Student: The target is a RelE/ParE family toxin from a type II toxin-antitoxin system of a Flavobacteriales bacterium: MEVEFLRAFEKDLTRSNAAMRKKVLQLINKLESMDGLDGLPQARRLSGHKDAYRIRIGDHRLGCFVSGEKVLFARLLHRKEVYRFFP

The starting minibinder is: ENEDDSTIVSKKRFLAGIAASSGNPELLKIAAELAAIEDDDDEEAINKLMLKVIKVFEKMLAEDD

This is the structural model for those sequences.
Amino acid sequence: MEVEFLRAFEKDLTRSNAAMRKKVLQLINKLESMDGLDGLPQARRLSGHKDAYRIRIGDHRLGCFVSGEKVLFARLLHRKEVYRFFP
Amino acid sequence: ENEDDSTIVSKKRFLAGIAASSGNPELLKIAAELAAIEDDDDEEAINKLMLKVIKVFEKMLAEDD
Repeated sequence: MEVEFLRAFEKDLTRSNAAMRKKVLQLINKLESMDGLDGLPQARRLSGHKDAYRIRIGDHRLGCFVSGEKVLFARLLHRKEVYRFFP
Repeated sequence: ENEDDSTIVSKKRFLAGIAASSGNPELLKIAAELAAIEDDDDEEAINKLMLKVIKVFEKMLAEDD
């Protein structure tokens, strides 16, 4: 997949620690070898949203939009906040 | 003046920003290498540096343990 990033996601990740930054970079590397999110058990489509997904990373959730072979990383939020602020 | 939260950020800029914000000297050097790449579409060069950034984060986490 081609991975793209919103400015909001960049800001969210910049506020995170080294462990989270490493995990996100490893996820990018993995996704670039994949055709979609079907092979990623941590990924889940959001009810009521055709193109919106969340990816579990520890106690955080990566909110993203998928269109074809593109995935747009939009937010990185704590699991308690993601349902209120993403999409 | 300020970038909108909905603006798409290039992979090169994204990686350079994440590396530079760590305060680690090795990562600051890699951020400078990323910024020196003239072609934002040079995926091979950008990915090579991304793997280096991952390795430095791994080293940082091991030293804290």

Where does it sit?

Tutor: Its N-terminal loop runs beside the target's first strand, while helices 1 and 3 cover a helical surface stretching from target Arg7 to Glu32. All structures and outcomes here are model predictions, untested by experiment.

Student: What are V9D and F57I likely to do to binding?

Tutor: Likely diminish it greatly. Binder Val9 had a backbone hydrogen bond with target Phe5, and binder Phe57 lay against Ala18, Arg21, Lys22 and Leu25. The mutant has no reliable placement, so neither change can be singled out.

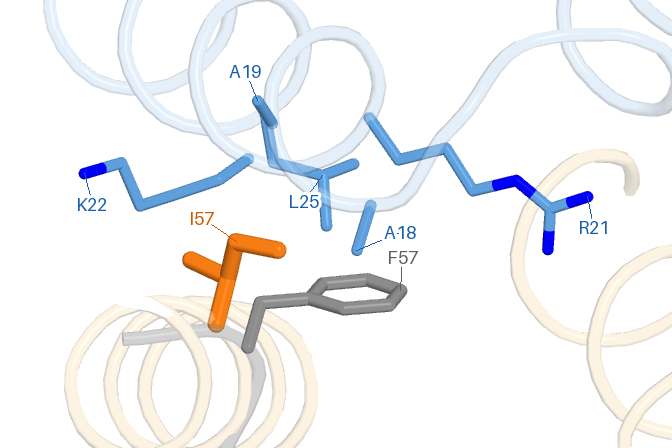
F57I overlaid on the earlier pose near target Ala18, Arg21, Lys22 and Leu25, with the old side chain gray, the new orange and target residues blue. In every panel, a dashed line is a polar contact in that particular model; the discussion ignores those that don't recur across predictions.

Student: Do K11M and F57M sacrifice binding strength?

Tutor: Yes, predicted strength falls sharply. The binder docks differently: Met11 meets target Leu72, giving up lysine's salt bridge to Glu32, and Met57 moves to target Gly63, Cys64, Phe65 and Ala74. The charge, the ring or both may anchor the original pose.

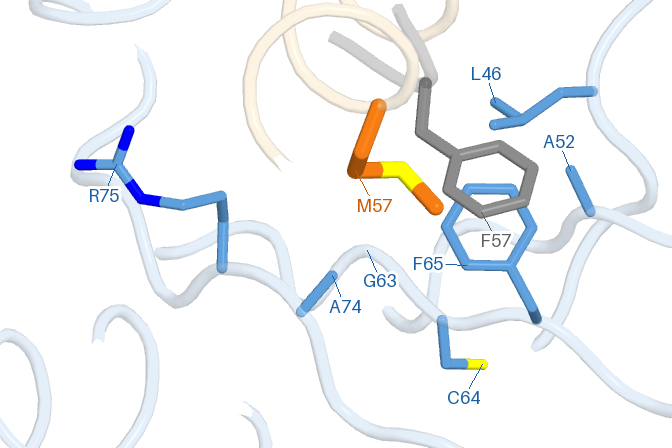
F57M, with the old binder overlaid on the new pose, near target Gly63, Cys64, Phe65 and Ala74.

Student: Do M50E and E58V reduce affinity?

Tutor: No, predicted affinity seems steady. Binder position 50 trades contact with target Ile28 and Asn29 for a like charge near Glu32, while binder Glu43 leaves that same acid, perhaps compensating. Val58 still touches target Lys22 but cannot hydrogen-bond to Gln26. We keep the starting design.

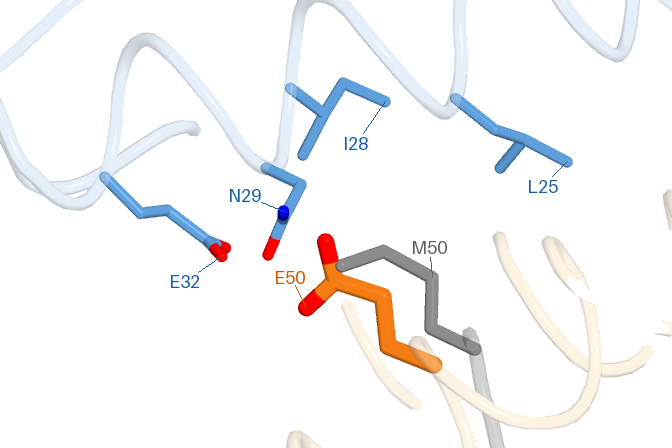
M50E beside target Ile28, Asn29 and Glu32.

Student: Would R13T with L61A be considered affinity-maturing?

Tutor: Yes, it matures predicted affinity and becomes the incumbent. Binder Arg13 paired with target Glu10 but sat near positive Arg7; threonine only grazes both. Ala61 keeps target Ala18 and Ala19 while releasing Lys22, and binder Ser21 and Met60 now reach Thr14 and Ala18. Smaller side chains may let the helices settle, though neither change is isolated.

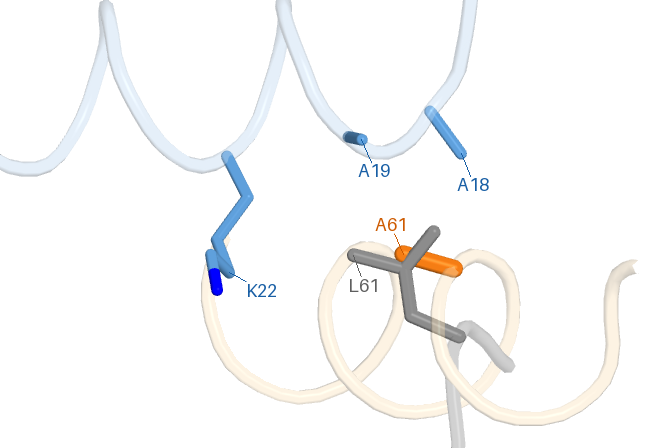
L61A beside target Ala18, Ala19 and Lys22.

Student: In your opinion, do D4E and S21E push affinity up or down?

Tutor: Neither direction, the model suggests. Either acid at binder position 4 only brushes target Arg7. Glu21 retains target Thr14 but loses serine's hydrogen bond to Arg21, which appears dispensable here.

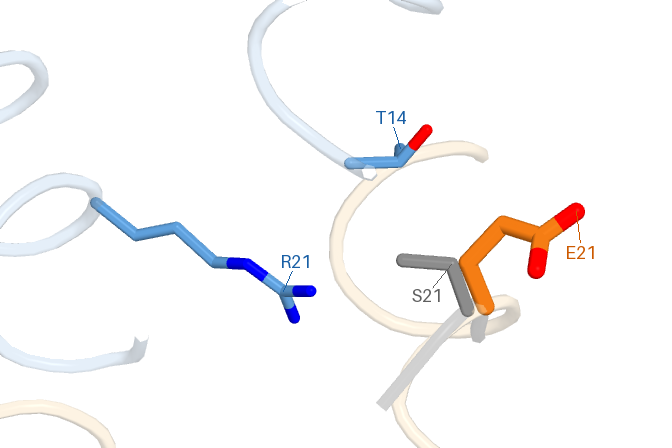
S21E beside target Thr14 and Arg21.

Student: Judge the G17R, M50H mutant: does binding drop?

Tutor: No, predicted binding climbs, making this the incumbent. Glycine hardly reached target Glu10, whereas binder Arg17 lies along it and forms a salt bridge, despite nearby Arg7. His50 preserves methionine's contacts with target Ile28 and Asn29 and hydrogen-bonds to the Leu25 backbone. Either new polar link could help.

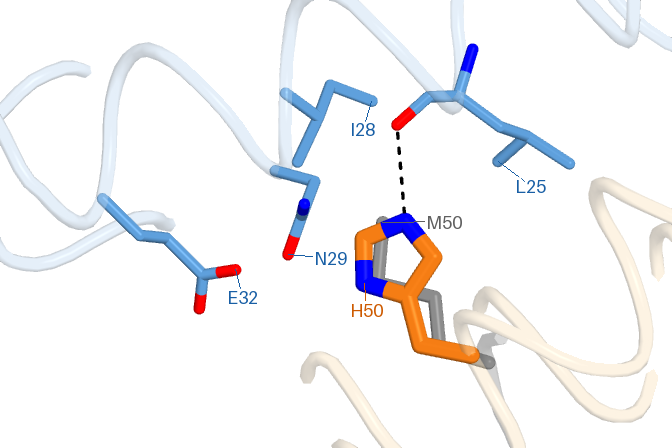
M50H beside target Leu25, Ile28, Asn29 and Glu32.

Student: What are F14I and R17G likely to do?

Tutor: Likely weaken binding greatly. Binder Phe14 spanned target Phe5, Phe9, Glu10, Leu13 and Ile28; isoleucine reaches only Phe5 and Glu10. Gly17 gives up the salt bridge. Since earlier designs tolerated glycine, I suspect the underfilled hydrophobic patch, without proof.

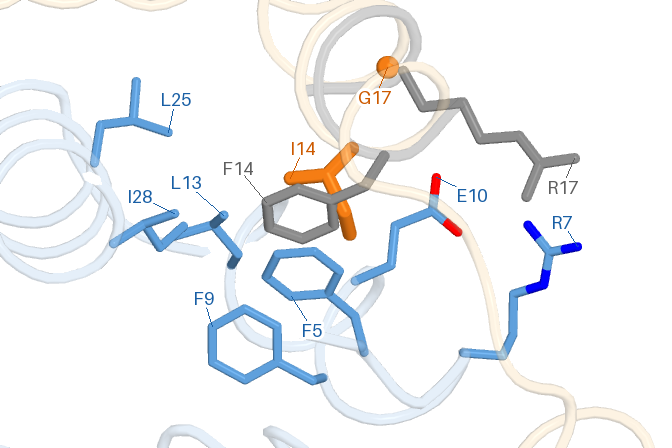
F14I and R17G near target Phe5, Phe9, Glu10, Leu13 and Ile28.

Student: Do S21R and I54N sacrifice strength?

Tutor: Yes, a great deal of predicted strength. Binder Arg21 bridges to target Glu10 but adds another positive charge near Arg7 and loses serine's hydrogen bond. Binder Ile54 covered target Leu25 and Gln26; Asn54 puts a polar amide against Leu25 and Lys22. Binder Phe14 also loses Ile28. Charge crowding and poorer hydrophobic cover are both plausible causes.

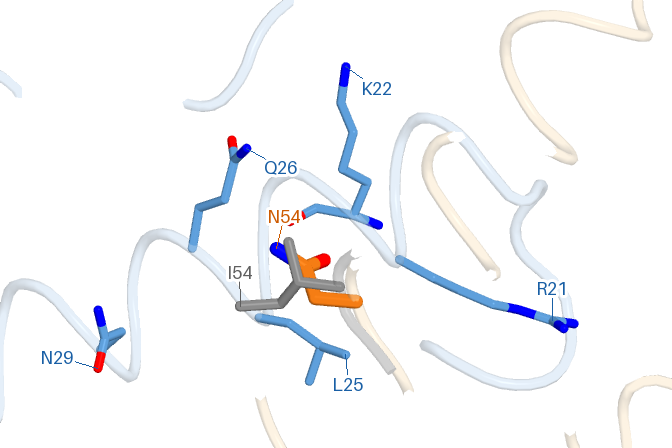
I54N beside target Lys22, Leu25 and Gln26.

Student: Do V9M and E58D reduce affinity?

Tutor: No, computed affinity seems steady. Binder Met9 keeps the backbone bond to target Phe5 and extends its side chain over Phe5 and Glu10. Asp58 gains a salt bridge to target Lys22. Losses elsewhere, including binder Ile18's hydrogen bond to target Arg21, may offset these gains.

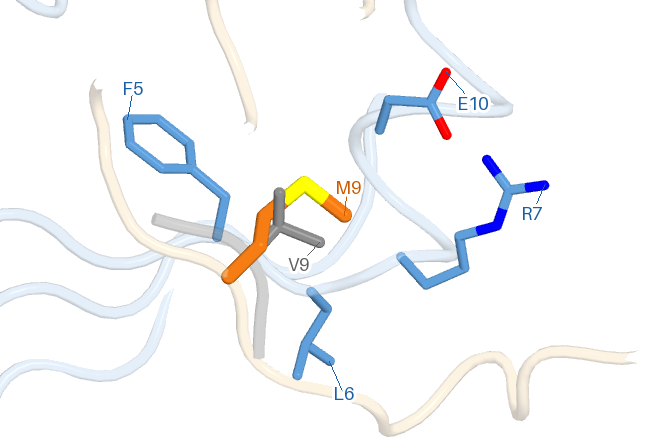
V9M beside target Phe5, Arg7 and Glu10.

Student: Would D4P with E58D mature affinity?

Tutor: No, predicted affinity stays flat. Binder Pro4 skims target Arg7 as aspartate did. Asp58 again turns a simple contact with target Lys22 into a salt bridge, perhaps worth little because water competes for surface charges.

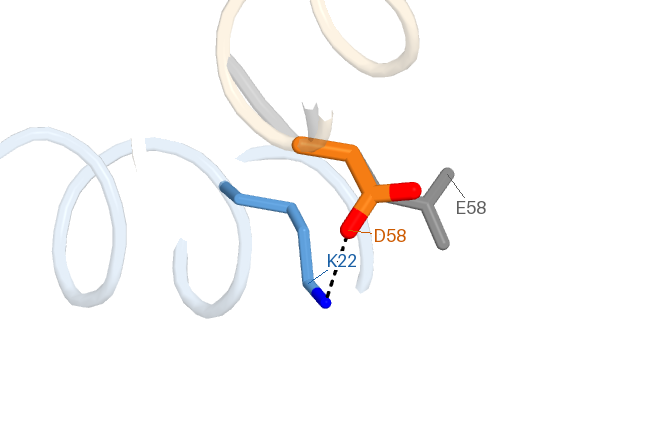
E58D beside target Lys22.

Student: Do K11R and F14Y push affinity up or down?

Tutor: Far down, in the prediction. Binder Arg11 keeps target Phe5 and the Glu32 salt bridge, adding Val3. Tyr14 keeps phenylalanine's partners and adds target Leu25, while binder Ser21 loses Thr14. These contacts hardly explain the fall, though burying tyrosine's hydroxyl among hydrophobic residues could be costly.

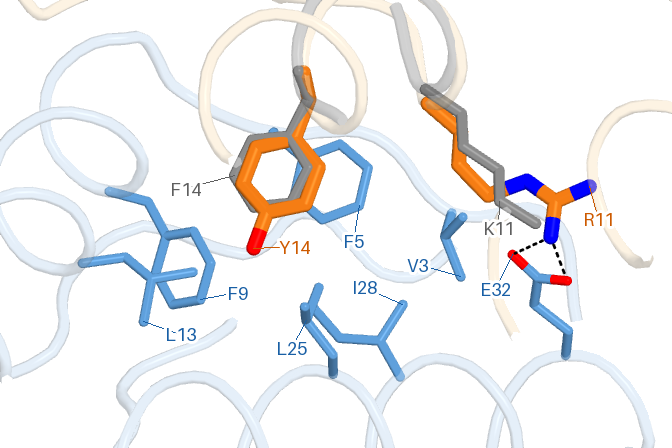
F14Y and K11R near target Val3, Phe5, Phe9, Leu25 and Glu32.

Student: Judge V9M with D64E: does binding drop?

Tutor: No, it is predicted to hold steady. Binder Met9 adds target Glu10 to valine's contacts, but the Ile18 hydrogen bond goes again. Binder Glu64 skirts target Asn17 and Ala18, scarcely more engaged than aspartate.

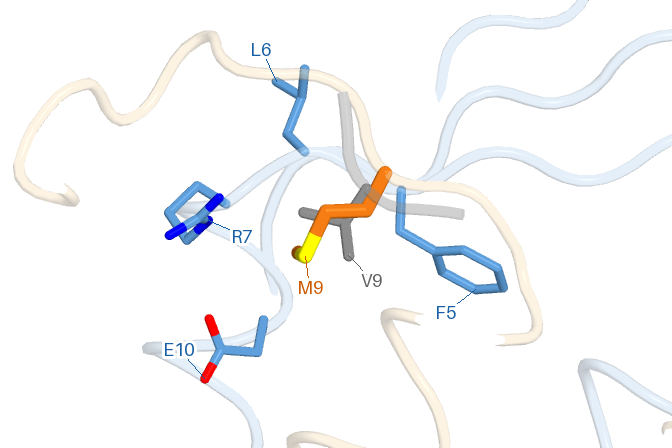
V9M near target Phe5, Leu6, Arg7 and Glu10.

Student: What are N2E and V9M likely to do?

Tutor: Likely nothing. Binder position 2 goes from no lasting contact to a faint one with target Arg7. Met9 again reaches further than valine while keeping the same backbone bond, which may be what matters there.

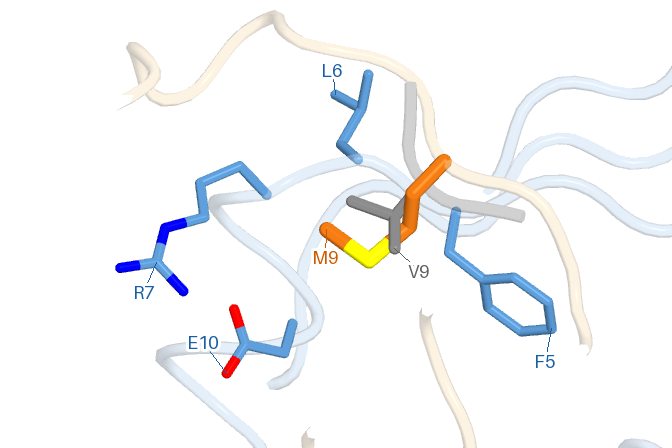
V9M alongside target Phe5, Arg7 and Glu10.

Student: Do V9M and V53M sacrifice strength?

Tutor: No, modelled strength is preserved. Met9 behaves as before, and binder Met53 rests on target Leu25, which valine hardly reached. Binder Ile18 loses its hydrogen bond and Ser21 loses target Thr14, so the extra bulk may simply redistribute contact.

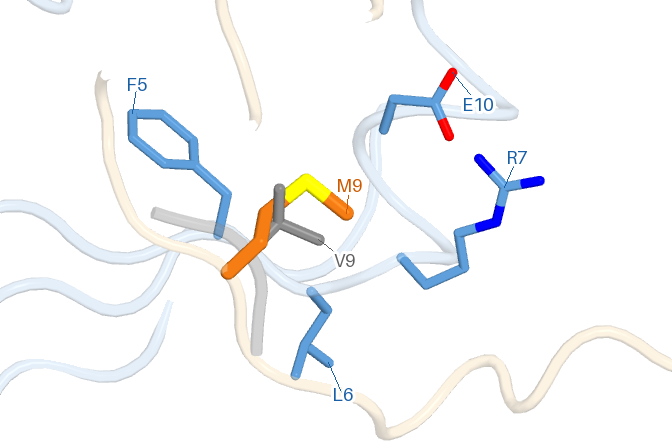
V9M with target Phe5, Arg7 and Glu10.

Student: Do S6D and K12R reduce affinity?

Tutor: No, expected affinity seems unchanged. Binder position 6 only grazes target Leu6 with either side chain, and position 12 has no consistent partner before or after.

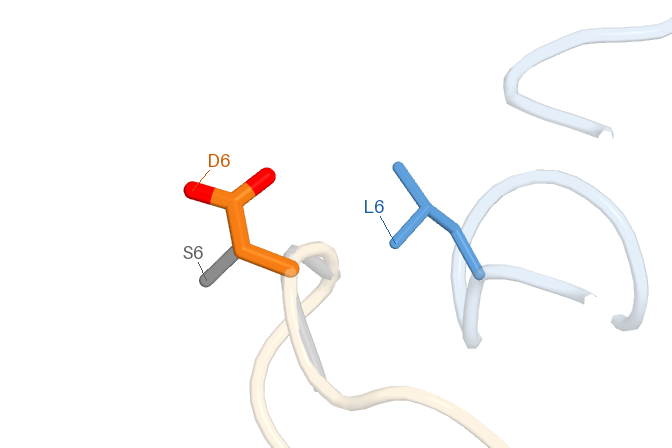
S6D beside target Leu6.

Student: Would L15F with H50M mature affinity?

Tutor: No, it erodes predicted affinity. Binder Phe15 presses against target Leu25 and Ile28, where leucine only brushed Leu25. Met50 loses histidine's hydrogen bond and sits loosely by target Asn29 and Glu32. Methionine reached Ile28 in earlier designs, so the new ring may be displacing it.

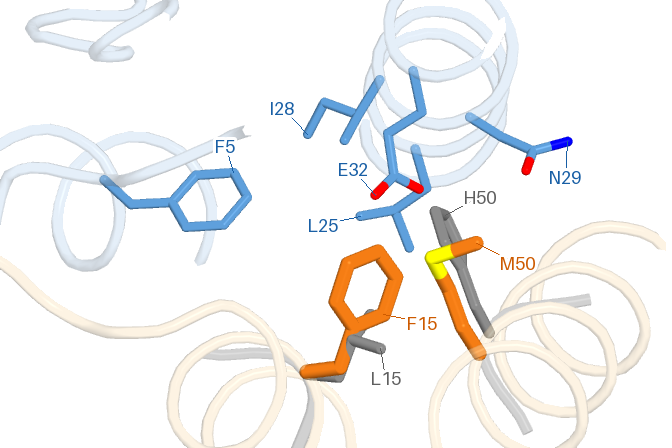
H50M and L15F near target Leu25, Ile28, Asn29 and Glu32.

Student: Do T7I and I8F push affinity up or down?

Tutor: Neither direction, it seems from the model. Binder Ile7 keeps threonine's backbone bond to target Arg7, which needs no particular side chain. Phe8 adds target Leu6 and Leu72 to isoleucine's Glu4 contact, without evident benefit.

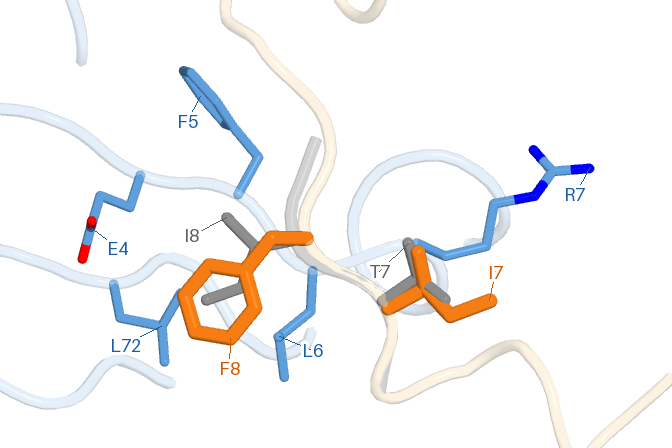
I8F and T7I near target Glu4, Leu6, Arg7 and Leu72.

Student: Which design comes out best?

Tutor: The incumbent carrying R13T, G17R, M50H and L61A, with a confidently modelled interface and better predicted binding than the start: ENEDDSTIVSKKTFLARIAASSGNPELLKIAAELAAIEDDDDEEAINKLHLKVIKVFEKMAAEDD

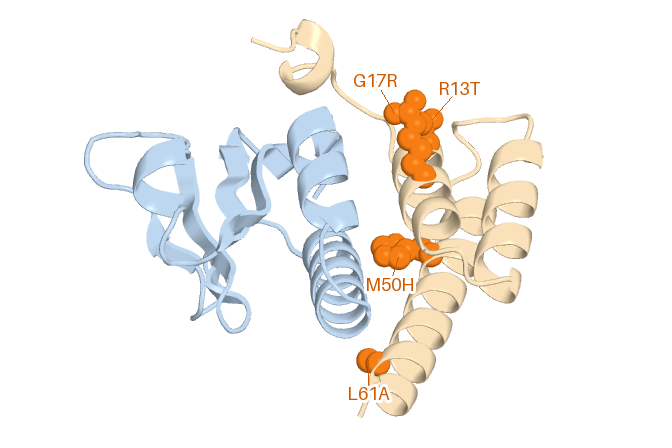
The final complex, with the target pale blue, the binder pale orange and side chains differing from the start as orange spheres.

Student: What does this target want from a binder?

Tutor: The predictions favor a loop whose positions 5, 7 and 9 pair through the backbone with target Ala8, Arg7 and Phe5. They favor binder Phe14 on the hydrophobic patch around Phe5, Phe9, Leu13 and Ile28, with Ile54 and Phe57 covering Leu25. Around that core, they favor binder Lys11 facing Glu32, Arg17 facing Glu10, His50 bonding to the Leu25 backbone, and small residues at 13 and 61.

Because changes came in pairs, these individual roles are inferred. The predictions argue against replacing either phenylalanine or Lys11, even conservatively, and against aspartate at 9, a ring at 15, arginine at 21 or asparagine at 54. Extra contacts along the loop or rim bring little predicted gain.